Client: The target is a D-alanyl-D-alanine carboxypeptidase from a Cytophagales bacterium. The surface to be covered combines a strand edge, a neighboring loop with greasy and polar residues, and a helical patch rich in arginine. The binder is a 74-residue miniprotein.
Target sequence: MNRQQFLLGFLTIPFYKHFLHETSDELLVLTGKKSPVLHNGLQFSASKAFAAMKKEAHASGIHLHIASAYRSYFRQLSIWNGKYERYRNQGLKGLELIHKINEFSAIPGTSRHHWGTDADVLDLAAMQPKNPLFAPHYVNSGGVYNKLYDWMSKNAPRFDFYETYTKDLTRTGFQFEPWHYSYLPIATEYLAKYNKNISLVNILSPELKGKDLLDEPYFRRYLQKYINGINTKLL
Starting binder sequence: MSRKEIIRQQIQDLIAIRERIVEEAKRSGDGEAAERLQIKLNKAQYLEARLDDPDVQADDLEDIMERLMDAIMD

Predicted starting complex, target first:
Amino acid sequence: MNRQQFLLGFLTIPFYKHFLHETSDELLVLTGKKSPVLHNGLQFSASKAFAAMKKEAHASGIHLHIASAYRSYFRQLSIWNGKYERYRNQGLKGLELIHKINEFSAIPGTSRHHWGTDADVLDLAAMQPKNPLFAPHYVNSGGVYNKLYDWMSKNAPRFDFYETYTKDLTRTGFQFEPWHYSYLPIATEYLAKYNKNISLVNILSPELKGKDLLDEPYFRRYLQKYINGINTKLL
Amino acid sequence: MSRKEIIRQQIQDLIAIRERIVEEAKRSGDGEAAERLQIKLNKAQYLEARLDDPDVQADDLEDIMERLMDAIMD
């Protein structure tokens, strides 16, 4: 290495590492490859609001429990790949298989659970269903989570928690998930940053099953349909 | 016996114990105790439902075991 190559390398490395480090951390958090600071699977203000909501729910005989909150990219990848293999073994293929997974599961790197703003909740005061843990019909009249859903529908907004995937028939995206709530003050900020900064390359990995069916135009349509197909209060 | 099967057996044992305790509280007429104990039974049943989830992962088994130990101490 001559002096000129050494000097050029020296001058560019500090700027590249500094810029990459700051940009990389934000993109890593948005895609679940690095966790934000968490308290019980939620960012601090979301965790504080959830604790207050849990306390008020308890006074009404509802024992709120977080079944799933923060989920890493790698955890989502394991869930995605497991579902991919299960549905492939059932005879599904191509986009039909992908769309089947997308009924309730985000592509790894696109899940709101990566942000520490979202929680799947249930009621431990109720009889616990077996396989599946969650189903939309559990909140129907006579269902194990009917009382929970009624209470959450009336009260969760007072704690800045909003149902993300509503049963509004005009909504695109994931199916109705009465168990899934988002903490609005942080989630709306993160969604805006996500929509501005994330492209397909940020969520790909060698291990992602079905990745050959994805290109940038498909990914843009997916984001609009599924990631932005949510309760309009959370946009 | 696999780790999952060991965990399942311990959860089922806890459920059986708590079913008997809830039934005894109901027979004694102590409705407040029966309700409180029913919630503890529901918590054990939740752990079984987690274990039987077809998407359960190895790290879920560790969390289920930790929560099972908490439930036993409860």
What holds the two together at the outset?

Consultant: Mostly the binder's helix 2. Its I39, N42, K43 and Y46 meet the target around H63, H65 and L122–Q128, while E48 and A49 lie near the target's K130. Further along, the binder's D55, D59 and D60 pair with target arginines R75 and R86. All of this, structures and outcomes alike, is calculated from modelled interfaces; no experiment has tested it.

Client: The first step is A49→V on helix 2. The alanine packs against the target's K130. What does the larger side chain do?

Consultant: It makes a much poorer predicted binder, so A49 stays. V49 keeps K130 and adds the target's L133, but the binder's D53 and D55 lose their packing on L133 and K83. Those shifts don't fully explain so large a drop.

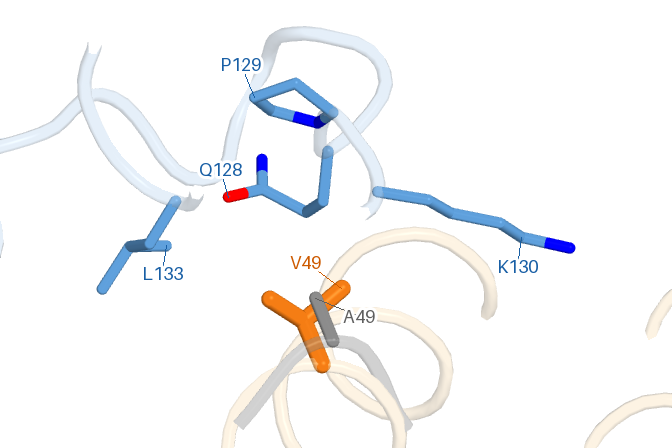
A49→V, with the old side chain in gray, the new one in orange and target residues Q128, P129, K130 and L133 in blue. Each close-up shows one of several predicted models, with close polar atoms joined by dashes; the text follows the consensus of the predictions, so the two can differ.

Client: Next, I39→V, also on helix 2. The isoleucine packs on the target's H63 and A125. Does trimming it matter?

Consultant: Hardly: the prediction is about level, and the best design so far keeps I39. V39 still packs on H63 but no longer on A125, while the binder's Q57 picks up the target's S78. Probably either greasy side chain is enough here.

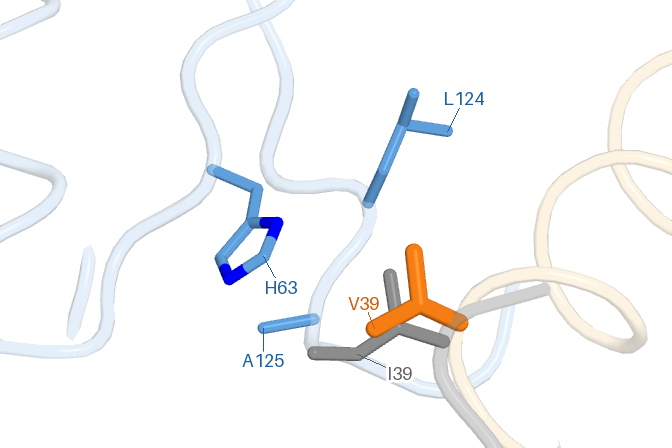
I39→V beside target residues H63, L124 and A125.

Client: Now a triple mutation, N42→D/A49→V/D60→E. N42's side chain hydrogen-bonds to the target's backbone at L124, A125 and A126; A49 touches K130; D60, on helix 3, forms a salt bridge with R75.

Consultant: This is a much poorer predicted binder and is set aside. The model no longer places the binder reliably, so there are no new contacts to read. A49→V already does badly alone; what the other two contribute can't be separated.

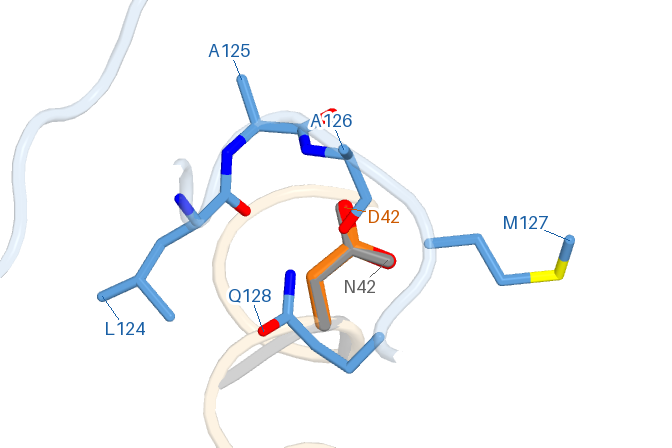
N42→D laid onto the earlier design's pose, near target residues L124, A125, A126, M127 and Q128.

Client: The next step is S2→T/D52→N/Q57→E. S2 touches nothing on the target, D52 at the end of helix 2 only grazes N131, and Q57 in the following loop brushes R75 and S78.

Consultant: Together they give a poorer predicted binder, and the best design so far stands. E57 does gain a salt bridge with the target's R75 and a hydrogen bond to S78. Elsewhere, though, the binder's E48 loses its salt bridge with K130, and D53 and D55 lose packing. Those losses may outweigh the new charge pair, but the three mutations can't be told apart.

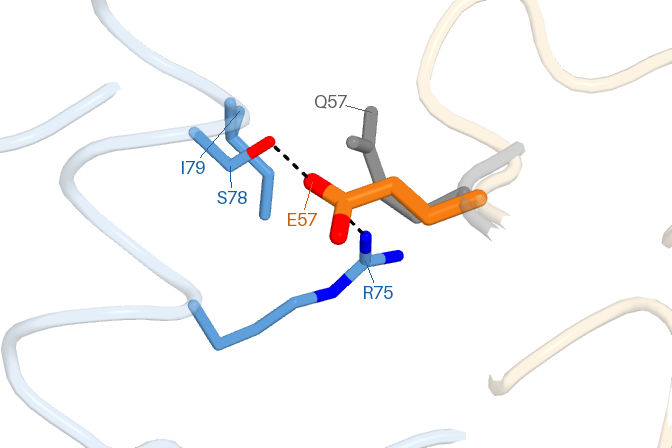
Q57→E near target residues R75, S78 and I79.

Client: K43→E reverses a charge on helix 2. The lysine packs on the target's L124. Is that reversal costly?

Consultant: Apparently not. The variant is predicted to bind about equally well, and K43 is retained. E43 still packs on L124, though D55 loses its packing on K83. With no charged partner recorded for position 43, the sign of its charge probably matters little.

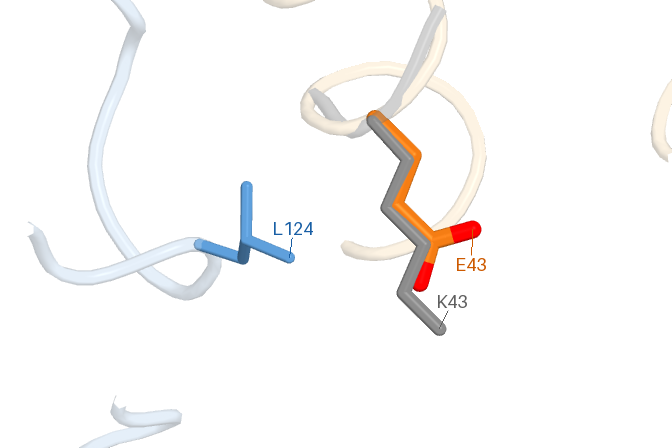
K43→E beside target residue L124.

Client: Y46→S comes next. That tyrosine, on helix 2, packs on the target's H65, L122, L124, Q128 and L133.

Consultant: The result is a much poorer predicted binder, so Y46 remains. The binder's modelled placement is no longer dependable. Serine is small and polar, and likely can't fill the space the ring occupied.

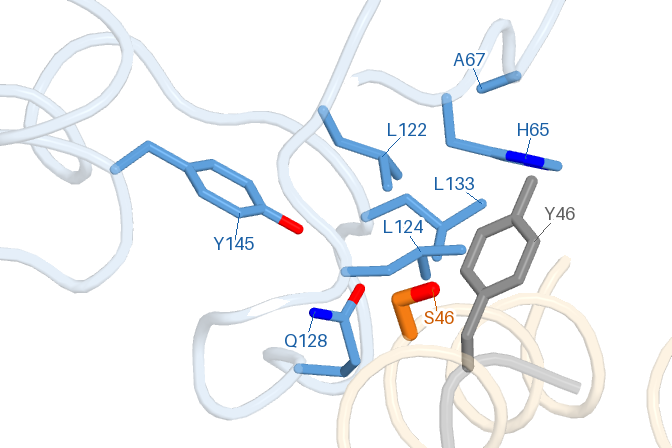
Y46→S laid onto the earlier design's pose, with target residues H65, A67, L122, L124, Q128, L133 and Y145.

Client: What about D52→P, where the aspartate just grazes the target's N131?

Consultant: It is a poorer predicted binder and isn't carried forward. P52 has no lasting contact, and nearby D53 loses L133 while D59 loses its salt bridge with R75. Proline fits poorly within helices, so a local change of shape may be the cause.

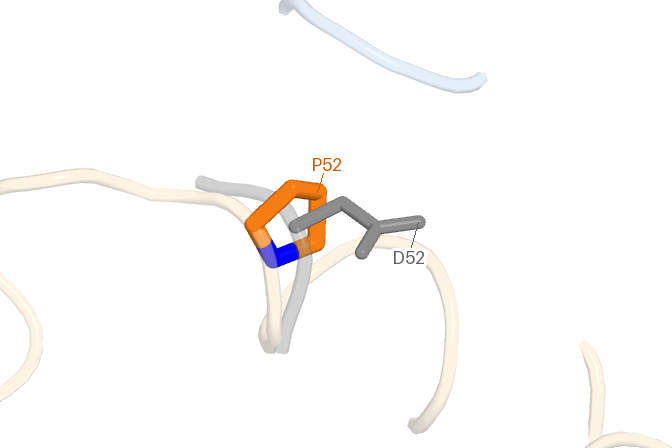
D52→P, with no target residue close enough to be drawn.

Client: Back to position 46 with Y46→F. This removes only the hydroxyl from the ring that packs on H65, L122, L124, Q128 and L133.

Consultant: This one is a better predicted binder and becomes the best design so far. F46 packs on the target's H65, A67, L122, Q128 and L133. The binder's R67, on helix 3, also gains hydrogen bonds to H65 and to the backbone of I66, though D53 loses L133. The pocket probably favors a ring without a polar group.

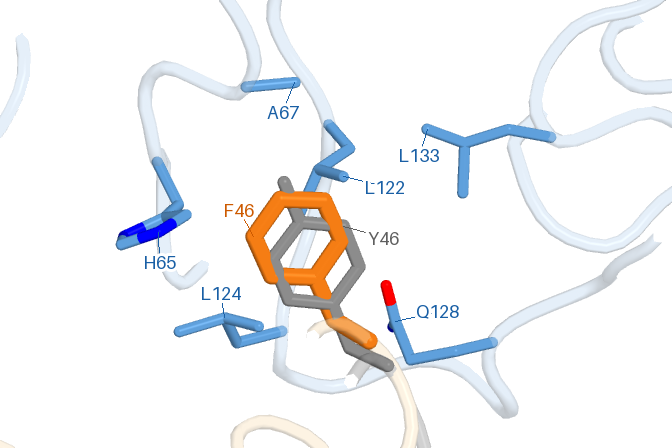
Y46→F among target residues H65, A67, L122, L124, Q128 and L133.

Client: From that design, Q38→N/F46→M/D60→A. Q38 has no steady contact, F46 fills the pocket just described, and D60 holds the target's R75.

Consultant: A much poorer predicted binder, so none of the three is kept. Again the model finds no trustworthy placement. Methionine gives up the aromatic ring and alanine gives up the charge facing R75; either could hurt, and this step doesn't show which does.

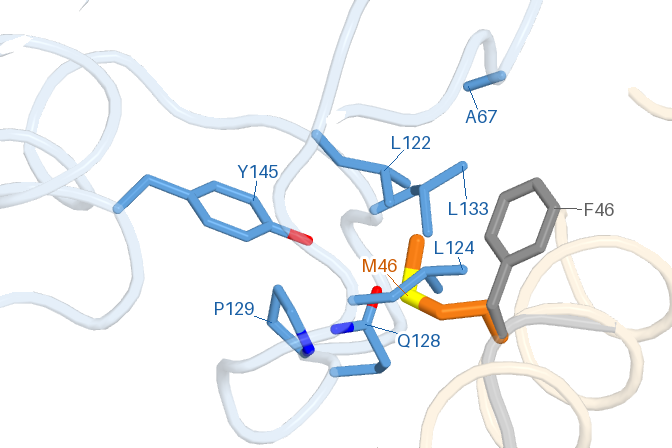
F46→M laid onto the earlier design's pose, near target residues A67, L122, L124, Q128, P129, L133 and Y145.

Client: Next is Q45→I/A49→R/Q57→W. Q45 skims the target's Q128, A49 packs on K130, and Q57 packs on S78.

Consultant: The trio is a better predicted binder, and all three mutations are carried forward. I45 now packs on Q128, R49 on P129 and K130, and W57 on R75 and S78. N42 also gains packing on Q128. In exchange, E48 loses its salt bridge with K130 and D55 its contacts with K83. Larger side chains probably cover more of the target, but the credit belongs to the group.

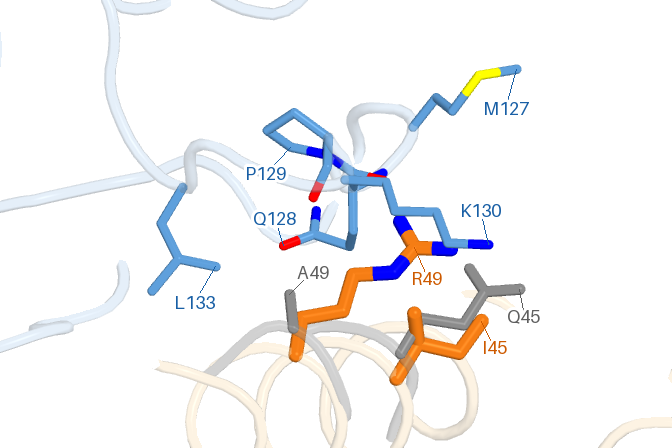
A49→R and Q45→I near target residues M127, Q128, P129, K130 and L133.

Client: K43→F then puts an aromatic ring where the lysine packs on the target's L124.

Consultant: It is a poorer predicted binder, and K43 stays. F43 reaches both H65 and L124, yet the binder's R67 loses its hydrogen bond to the backbone of A67. That lost bond may outweigh the extra packing.

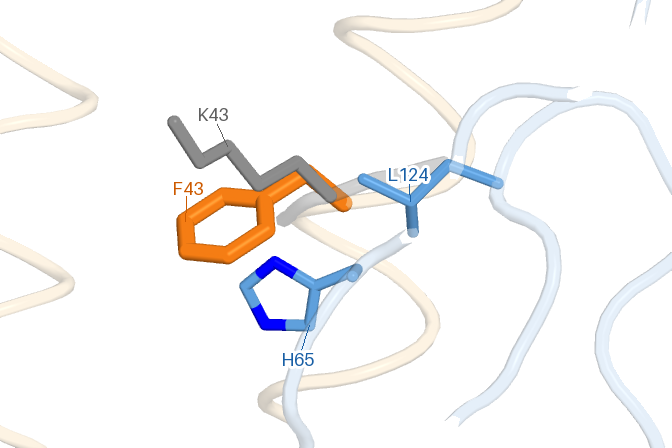
K43→F beside target residues H65 and L124.

Client: Another triple: R49→K/P54→R/R67→M. R49 packs on P129 and K130, P54 in the loop has no steady contact, and R67 hydrogen-bonds to H65 and to the backbone of I66 and A67.

Consultant: The combination is a much poorer predicted binder and is dropped. K49 keeps its packing and adds hydrogen bonds to the backbone of Q128 and P129. R54, however, packs against the target's R86, a like charge, and M67 only grazes I66. The repulsion and the lost hydrogen bonds are both plausible causes, not separable here.

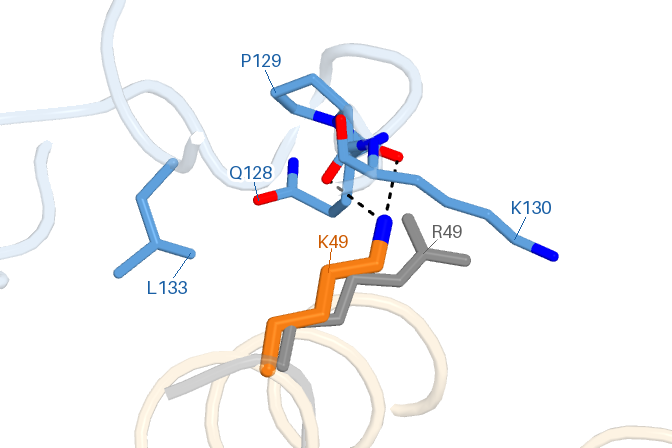
R49→K near target residues Q128, P129, K130 and L133.

Client: Then K43→R/F46→W/R67→P. K43 packs on L124, F46 on H65, A67 and L122, and R67 keeps the hydrogen bonds just listed.

Consultant: This too is a much poorer predicted binder; the best design so far is unchanged. R43 still packs on L124. W46 shifts to A67, L122, L133 and F134, losing H65, and P67 touches nothing steadily. Proline can't replace arginine's hydrogen bonds, which may be part of the loss, but the bulkier ring could share the blame.

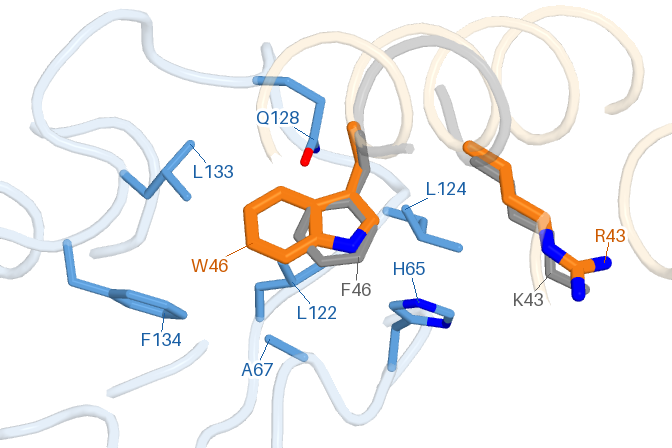
F46→W and K43→R among target residues H65, A67, L122, L124, Q128, L133 and F134.

Client: I39→H/N42→M/R49→N changes three helix 2 contacts. I39 packs on H63, L124 and A125; N42 bonds to the backbone of L124 and A126 and packs on Q128; R49 packs on P129 and K130.

Consultant: Predicted binding is much poorer, and the three original residues stay. The modelled placement can't be trusted. Methionine can't supply asparagine's side-chain hydrogen bonds, a likely cost, though the other two mutations may add to it.

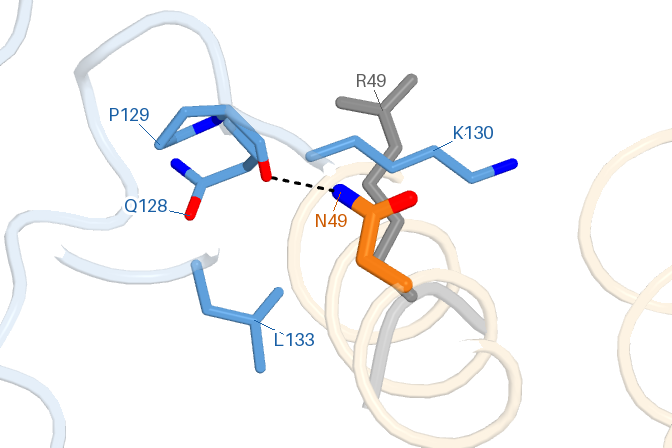
R49→N near target residues Q128, P129, K130 and L133.

Client: And I45→V/R49→M/D60→S? I45 packs on Q128, R49 on P129 and K130, and D60 pairs with R75.

Consultant: Also a much poorer predicted binder, and not kept. No dependable placement emerges. Serine lacks the charge to pair with R75, which may contribute, but the three effects remain tangled.

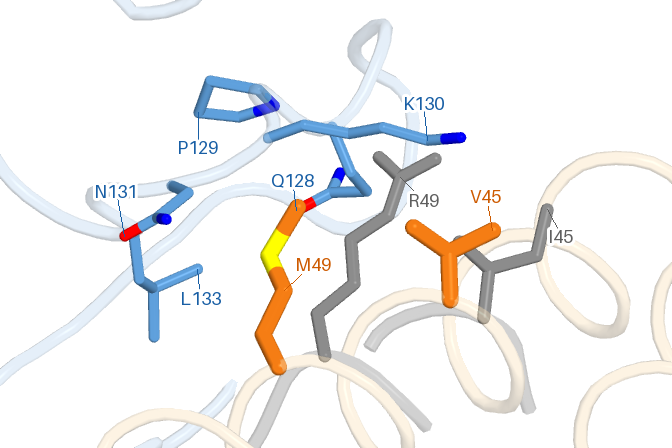
R49→M and I45→V near target residues Q128, P129, K130, N131 and L133.

Client: Which design stands at the end?

Consultant: The one carrying Y46→F and Q45→I/A49→R/Q57→W, a much better predicted binder than the starting design.
Final binder sequence: MSRKEIIRQQIQDLIAIRERIVEEAKRSGDGEAAERLQIKLNKAIFLERRLDDPDVWADDLEDIMERLMDAIMD

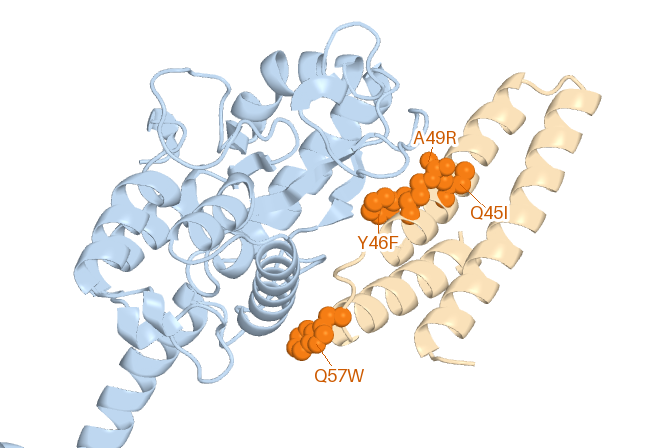
The whole final complex, target in pale blue and binder in pale orange, with the side chains that differ from the start as orange spheres.

Client: So what does this target want from a binder?

Consultant: The predictions favor a greasy, aromatic center at position 46, facing the target's H65, A67 and L122. Phenylalanine does better than tyrosine, and serine does badly; methionine and tryptophan appear only in failing groups. Position 39 accepts isoleucine or valine. N42 is worth keeping for its side-chain hydrogen bonds to the target's backbone, though its replacements were never tried alone.

At position 43, lysine and glutamate come out level, while phenylalanine is poorer. Position 49 is touchy: valine alone is much poorer, whereas arginine belongs to the successful trio with I45 and W57, whose separate shares are unknown.

Toward the target's arginines, acidic residues make sense: D60 pairs with R75 and D55 with R86. Yet an added acid at position 57 came with a poorer result, so a new salt bridge is no guarantee. R67 looks valuable for its hydrogen bonds to H65 and the backbone beside it, though it too was replaced only in groups. The things to avoid are a small polar residue at 46, proline at 52 and, more tentatively, positive charge near R86.